# Binder mutations against 3-oxo-tetronate 4-phosphate decarboxylase

The target is bacterial 3-oxo-tetronate 4-phosphate decarboxylase.

Target sequence: MTEAELRQEITRLARSLFERGYSVGSAGNMSAAVADGYLMTPTNSSLGHLDPESLSKLDLEGKHVDGLPPSKELPLHLAFYATRPQYKAVVHLHSTYATALSCLSIADEDDCLEPITPYLIMRVGRLKYLPYTMPGSPLTGEMIRGLKGRHAAVLLGNHGPVVSGPDIVSAVYAAEELEESAKLQMLLRGQGPRHLNTQQIEELRTRYGEP

Starting minibinder sequence: MKKYYGFTKEEVKKLFKVYKELKKGAKNNDDIIKAIIDFLKDTKKKDDDLYSRKFNLMLNFEFDEEYYEKL

A model of the two together, with the target as the first chain:
């Protein structure tokens, strides 16, 4: 996929997310790796109204070299690239159900989505919960770096998810699955749903790997 | 289920005491997280795995202080 094709793909996927309500206003940001750096959604931009020619271009060190200025949440994305270099895309959303989950008490901070369906296990893996930090804090990226690549996805307290994937389509699909899983968890809260058991979860991880 | 990241129960209790001291000097969540990072800076330079294990454990102290207090 050429850089020009990737710019179009990022824009198409971002618009789809926005139109289906995964983001509102200027919330959310997406990035993808290319041979000589990264493409990033610009600061103060709507995922529904991106211009592919105006996407931020960063060098391999994360320095802005072309296009509009990058989202101020770029450090979250760079932390994933630094610790999961085989993963070439990062998606951050304030999607409603995942964000709602981030505002609740969490039973297992190292795996905060309940195992309701196999698809969260296959596409998202173990979702790590991270504590609230001030908007714009550099500490959020430091927390992700400190995970040393153990998690493909994190849920930022009182904020929203950040998801990585091998490519932009996979990262978007994982973000959609994360939101769907959070929605199911919220809908079933207090109702005692039957979860997948330990053996079923282990068989899925053995067969499909962990993201 | 609470992970110990390969530490013994006694090592976890020791790190929790450190966490409690760091928390006393903090005015907000950012201060606590920064203090944990600063506490582990020499470990990070020497041993990335040990750093990651301690860091993950100490972040989890934030979420379930009562559990670790009772160890």
């Amino acid at each position: 996929m050429t850089e020009a094709e990737l710019r179009q793909e990022i824009t198409r996927l971002a618009r789809s997310l926005f139109e289906r309500g995964y983001s509102v206003g200027s919330a959310g940001n997406m990035s993808a790796a290319v041979a000589d750096g990264y493409l990033m959604t610009p600061t103060n931009s709507s995922l529904g109204h991106l211009d592919p020619e105006s996407l931020s271009k960063l060098d391999l060190e994360g320095k802005h070299v072309d296009g509009l200025p990058p989202s101020k949440e770029l450090p979250l994305h760079l932390a994933f690239y630094a610790t999961r270099p085989q993963y070439k895309a990062v998606v951050h959303l304030h999607s409603t159900y995942a964000t709602a989950l981030s505002c609740l008490s969490i039973a297992d901070e190292d795996d905060c989505l309940e195992p309701i369906t196999p698809y969260l296990i296959m596409r998202v893996g173990r979702l790590k919960y991270l504590p609230y930090t001030m908007p714009g804090s550099p500490l959020t990226g430091e927390m992700i770096r400190g995970l040393k690549g153990r998690h493909a996805a994190v849920l930022l307290g009182n904020h929203g998810p950040v998801v990585s994937g091998p490519d932009i389509v996979s990262a978007v699909y994982a973000a959609e699955e994360l939101e769907e899983s959070a929605k199911l968890q919220m809908l079933l809260r207090g109702q005692g749903p039957r979860h997948l058991n330990t053996q079923q979860i282990e068989e899925l991880r053995t067969r499909y790997g962990e993201p | 289920m609470k992970k110990y990241y390969g530490f013994t129960k006694e090592e976890v209790k020791k790190l929790f005491k450190v966490y409690k001291e760091l928390k006393k000097g903090a005015k907000n969540n950012d201060d606590i997280i920064k203090a944990i990072i600063d506490f582990l800076k020499d470990t990070k330079k020497k041993d990335d795995d040990l750093y990651s294990r301690k860091f993950n454990l100490m972040l989890n102290f934030e979420f379930d202080e009562e559990y670790y207090e009772k160890l």

All structures and binding effects described here are computed predictions, not measurements.

## Asp30 to Ile

Problem: In the starting binder, the first parent, Asp30 of helix 2 lies against target Thr133, Met134 and Leu139 and hydrogen-bonds to Ser137 and the Met134 backbone. What does mutating it to Ile do?

Solution: The predicted effect is strongly negative, and no reliable pose emerges. Ile cannot form side-chain hydrogen bonds, which probably costs the binder its hold on this target loop.

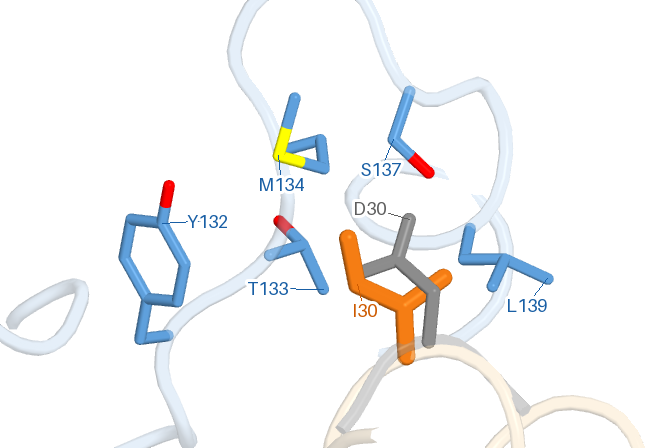
Asp30 (gray) to Ile (orange), overlaid on the parent's pose, with target Thr133, Met134, Ser137 and Leu139 in blue. Dashes in these pictures mark polar contacts in a single prediction; a bond that most other predictions lack is treated as absent in the text.

## Asp30 to Thr

Problem: Can Thr replace binder Asp30 as the partner of target Met134 and Ser137?

Solution: This design is far inferior by the score, with an uncertain placement. A hydroxyl may lack the reach and charge of the carboxylate.

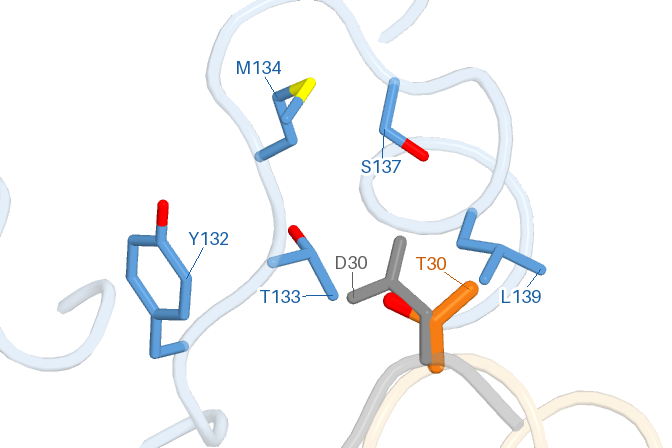
Asp30 to Thr near target Met134, Ser137 and Leu139.

## Asp30 to Tyr, Tyr51 to Leu, Phe55 to Leu

Problem: Binder Asp30 bonds to the target loop, while in helix 3 Tyr51 contacts target Gly146 and Lys148, and Phe55 target Met143 and Gly146. What if they become Tyr, Leu and Leu?

Solution: The combination is predicted to be deleterious. Its pose is unresolved, and although losing the Asp30 bonds is a plausible cause, no mutation is isolated here.

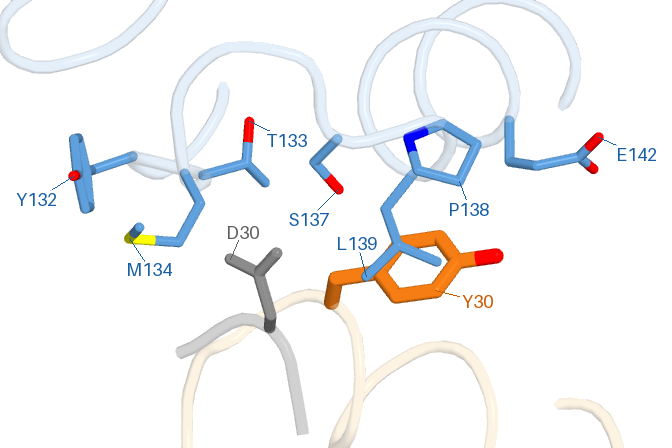
Asp30 to Tyr, overlaid on the parent's pose, near target Met134, Ser137 and Leu139.

## Asn56 to Gln

Problem: Asn56, in binder helix 3, only grazes target Lys128 and Leu147. How does Gln compare?

Solution: The predicted effect is positive, and this design becomes the parent. Gln56 rests against target Leu147, probably because its extra methylene spans the gap. Binder Tyr5 also gains a hydrogen bond to target Lys128, and binder Leu59 reaches target Met143.

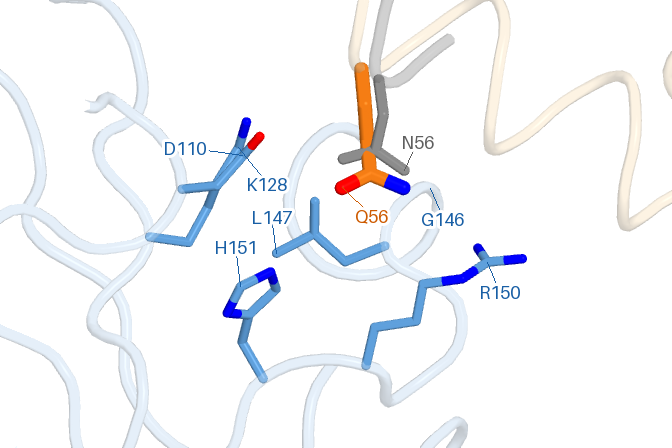
Asn56 to Gln near target Lys128 and Leu147.

## Asp30 to Asn, Lys34 to Gly, Tyr51 to Trp

Problem: Binder Asp30 bonds to target Met134 and Ser137, Lys34 leans on target Leu139, and Tyr51 now just brushes target Gly146. How do Asn, Gly and Trp fare in their places?

Solution: By the score, the design is far inferior, and it has no dependable pose. Asn removes a charge and Gly may loosen helix 2, but the three effects cannot be separated.

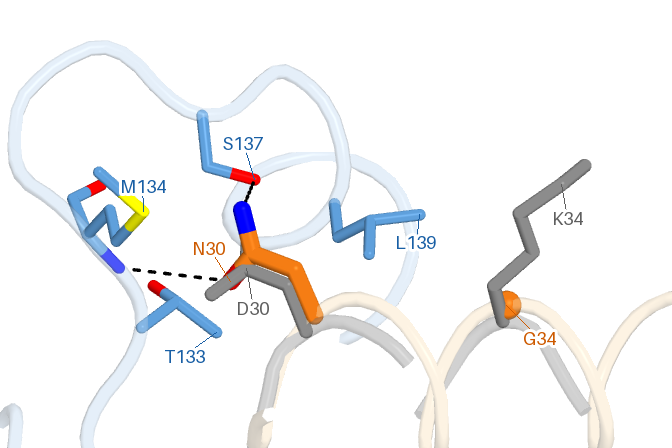
Asp30 to Asn and Lys34 to Gly near target Met134, Ser137 and Leu139.

## Asp49 to Tyr

Problem: Asp49, in binder helix 3, forms a salt bridge with target Arg150. What follows from mutating it to Tyr?

Solution: The mutation is predicted to be highly deleterious. The binder's position becomes uncertain, likely because a bulky neutral ring cannot replace the charge pair.

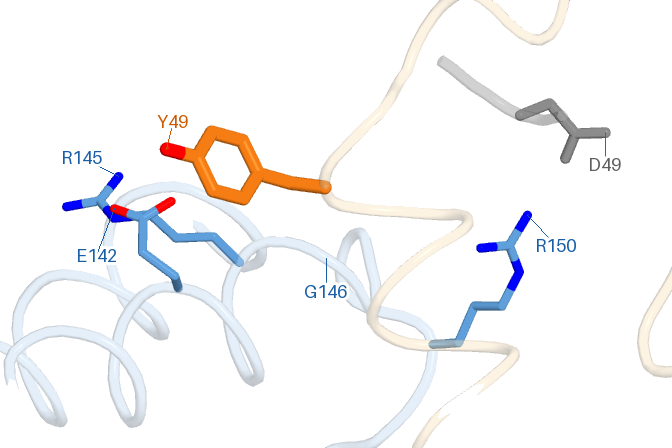
Asp49 to Tyr, overlaid on the parent's pose, near target Arg145 and Arg150.

## Ile33 to Val, Arg53 to Ile, Phe63 to Ser

Problem: Binder Ile33 contacts target Leu139 and Met143, Arg53 has no lasting partner, and Phe63 covers target Glu109, Tyr129 and Pro131. What if they become Val, Ile and Ser?

Solution: A large negative effect is predicted, without a trustworthy pose. Shrinking two hydrophobic side chains may leave the interface underfilled, though the mutation at 53 could also contribute.

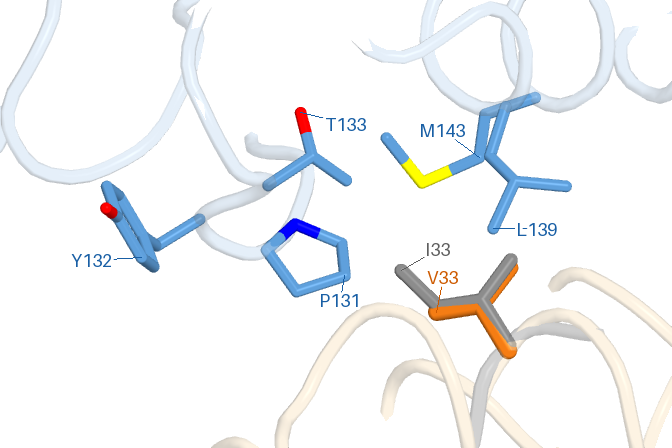
Ile33 to Val, overlaid on the parent's pose, near target Leu139 and Met143.

## Tyr5 to Ile, Asp49 to Asn, Ser52 to Ala

Problem: Binder Tyr5 hydrogen-bonds to target Asp110 and Lys128, and Asp49 pairs with target Arg150. Binder Ser52 bonds to that arginine and the target's Gly146 backbone. How do Ile, Asn and Ala compare?

Solution: Together they are far inferior by the score, and the docking is unreliable. Each removes a hydroxyl or a charge, so lost polar contacts are a likely shared cause.

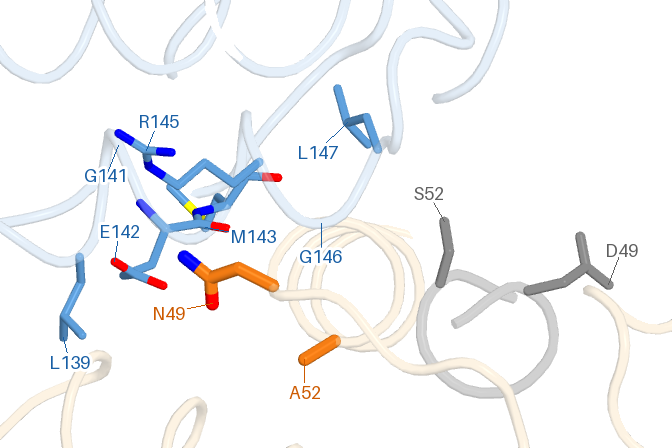
Ser52 to Ala and Asp49 to Asn, overlaid on the parent's pose, near target Arg145 and Gly146.

## Met1 to Lys, Lys2 to His, Tyr5 to Lys

Problem: In the binder's opening loop, Met1 skims target Ala107 and Asp108, Lys2 pairs with target Glu109, and Tyr5 bonds to target Asp110 and Lys128. What do Lys, His and Lys do here?

Solution: The set is predicted to be strongly deleterious and yields no clear pose. Specific pairings may matter more than overall positive charge beside this acidic loop.

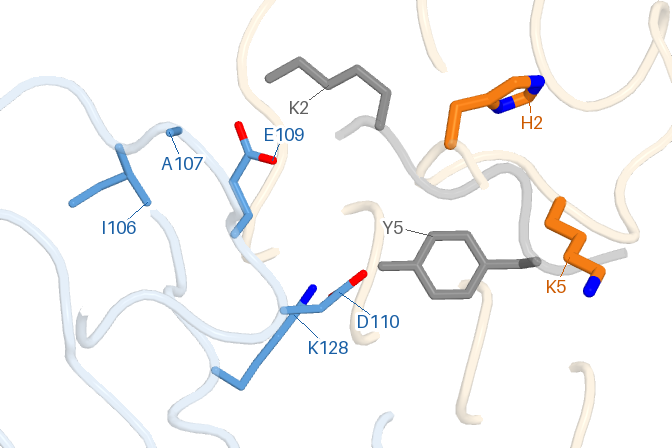
Tyr5 to Lys and Lys2 to His, overlaid on the parent's pose, near target Glu109, Asp110 and Lys128.

## Phe63 to Ile

Problem: Phe63, in binder helix 3, sits against target Glu109, Tyr129 and Pro131. What happens with Ile?

Solution: This design is far superior by the score and becomes the parent. Ile63 keeps the same partners, while binder Lys2 gains a hydrogen bond to the target's Ile106 backbone and Gln56 gains one to target Lys128. The smaller side chain may let the binder settle closer, even though binder Asp64 now approaches the like charge of target Glu109.

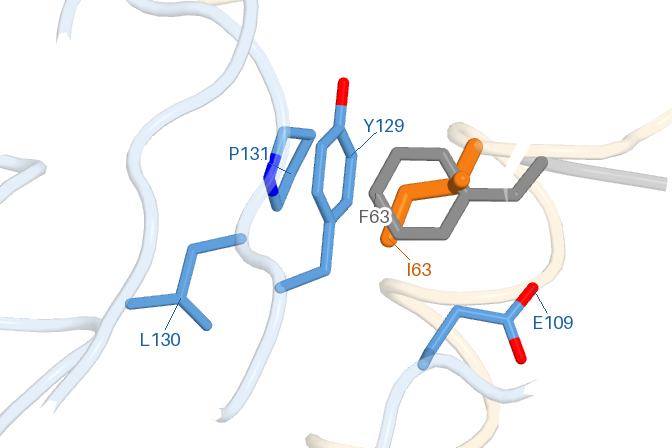
Phe63 to Ile near target Glu109, Tyr129 and Pro131.

## Phe7 to Leu, Phe55 to Leu, Leu59 to Met

Problem: Binder Phe7 has no steady target contact, Phe55 touches target Met143 and Gly146, and Leu59 touches target Pro131 and Met143. What if they become Leu, Leu and Met?

Solution: The trio is predicted to be beneficial and is carried forward. Leu7 still lacks a partner, Leu55 keeps only target Gly146, and Met59 adds target Leu130. Binder Lys3 gains a salt bridge to target Asp110, and Ile33 reaches target Pro131. Flexible Met may fit this hydrophobic patch better, but the credit belongs to the set.

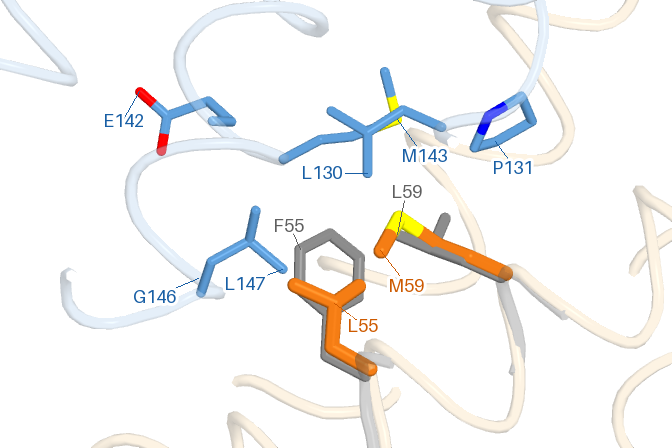
Leu59 to Met and Phe55 to Leu near target Leu130, Pro131, Met143 and Gly146.

## Ile63 to Trp

Problem: Binder Ile63 contacts target Glu109, Tyr129 and Pro131. How does Trp fare?

Solution: The predicted effect is negative. Trp63 retains only target Tyr129, binder Lys2 loses its bond to target Ile106, and Leu55 leaves target Gly146. The large ring probably shifts the binder out of its close fit.

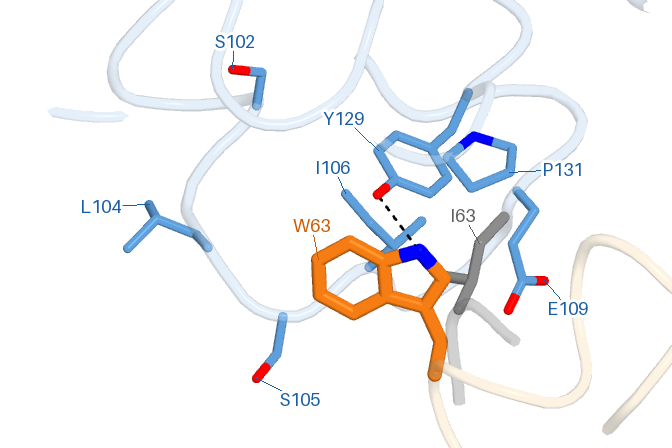
Ile63 to Trp near target Ile106, Glu109, Tyr129 and Pro131.

## Asp30 to Tyr

Problem: Binder Asp30 still hydrogen-bonds to target Met134 and Ser137. What does Tyr do as a lone mutation?

Solution: It is predicted to be severely deleterious. Tyr30 touches target Ser137 and Leu139 but makes neither bond, and binder Lys2 loses target Ile106 and Glu109. New contacts, including a salt bridge from binder Lys44 to target Glu142, apparently cannot compensate.

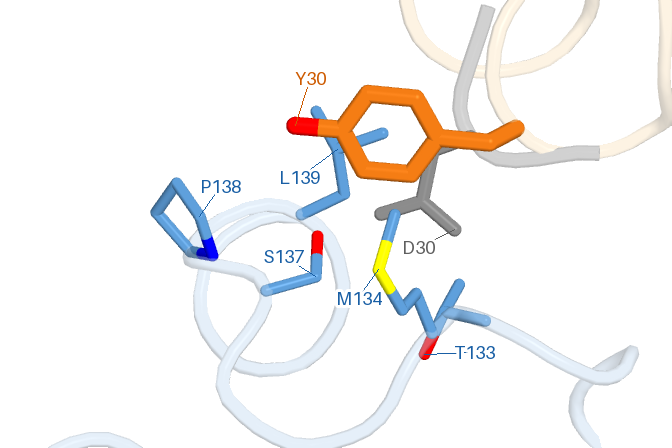
Asp30 to Tyr near target Met134, Ser137 and Leu139.

## Lys2 to Thr, Asn29 to Leu, Ser52 to Trp

Problem: Binder Lys2 engages target Ile106 and Glu109, Asn29 bonds to the target's Tyr132 backbone, and Ser52 to target Gly146 and Arg150. What results from Thr, Leu and Trp?

Solution: The design is far inferior by the score, with no settled pose. Lost polar bonds and crowding by Trp52 are both plausible causes.

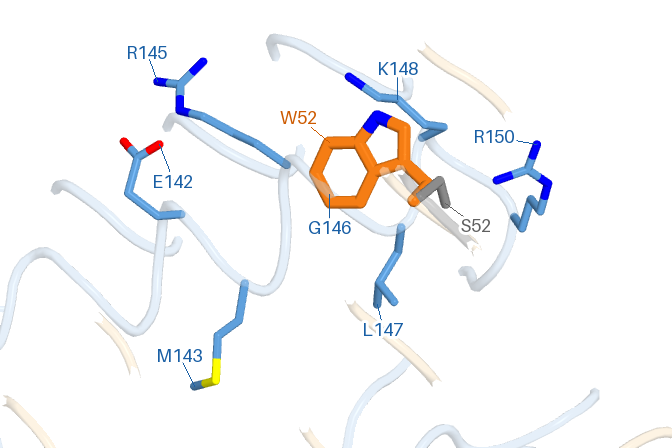
Ser52 to Trp, overlaid on the parent's pose, near target Gly146, Lys148 and Arg150.

## Met59 to Tyr

Problem: Binder Met59 nestles among target Leu130, Pro131 and Met143. How does Tyr compare?

Solution: The predicted effect is sharply negative, and the binder cannot be placed with confidence. A rigid ring with a polar tip probably suits this patch less well than Leu or Met.

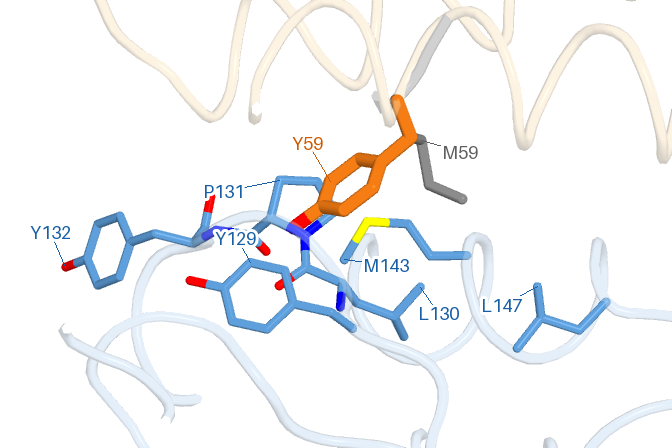
Met59 to Tyr, overlaid on the parent's pose, near target Leu130, Pro131 and Met143.

## Ile37 to Thr

Problem: Ile37, in binder helix 2, makes only glancing contact with target Leu139 and Glu142. What does Thr do?

Solution: Thr is predicted to be highly deleterious, leaving the pose uncertain. Such light contacts do not explain this, though Ile37 may support the binder's own fold.

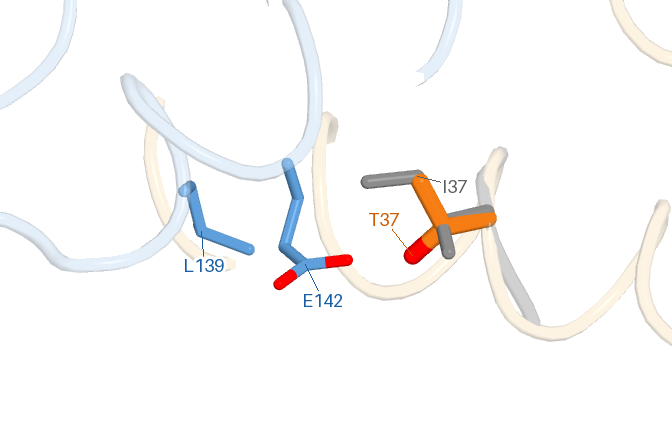
Ile37 to Thr, overlaid on the parent's pose, near target Leu139 and Glu142.

## What the target wants from a binder

The best design, far superior to the start by the score and with a confidently predicted interface, carries Phe7 to Leu, Phe55 to Leu, Asn56 to Gln, Leu59 to Met and Phe63 to Ile.

Final sequence: MKKYYGLTKEEVKKLFKVYKELKKGAKNNDDIIKAIIDFLKDTKKKDDDLYSRKLQLMMNFEIDEEYYEKL

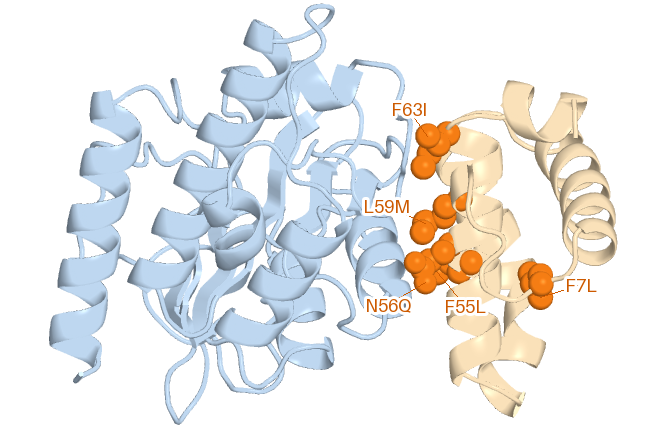
The final complex, with the target pale blue, the binder pale orange and the mutated side chains as orange spheres.

The predictions favor keeping two acidic binder anchors: Asp30 for target Met134 and Ser137, and Asp49 for target Arg150. They also favor Gln56 against target Lys128 and Leu147, compact Ile63 against target Tyr129 and Pro131, and Ile over Thr at binder position 37.

Combined mutations give less direct support to binder Ile33 and Met59 on the hydrophobic patch around target Met143, and to the polar contacts of binder Lys2, Tyr5, Asn29 and Ser52.

The predictions argue against replacing either anchor with a neutral residue, stripping away hydrogen bonds, or placing bulky aromatic rings at binder positions 59 and 63.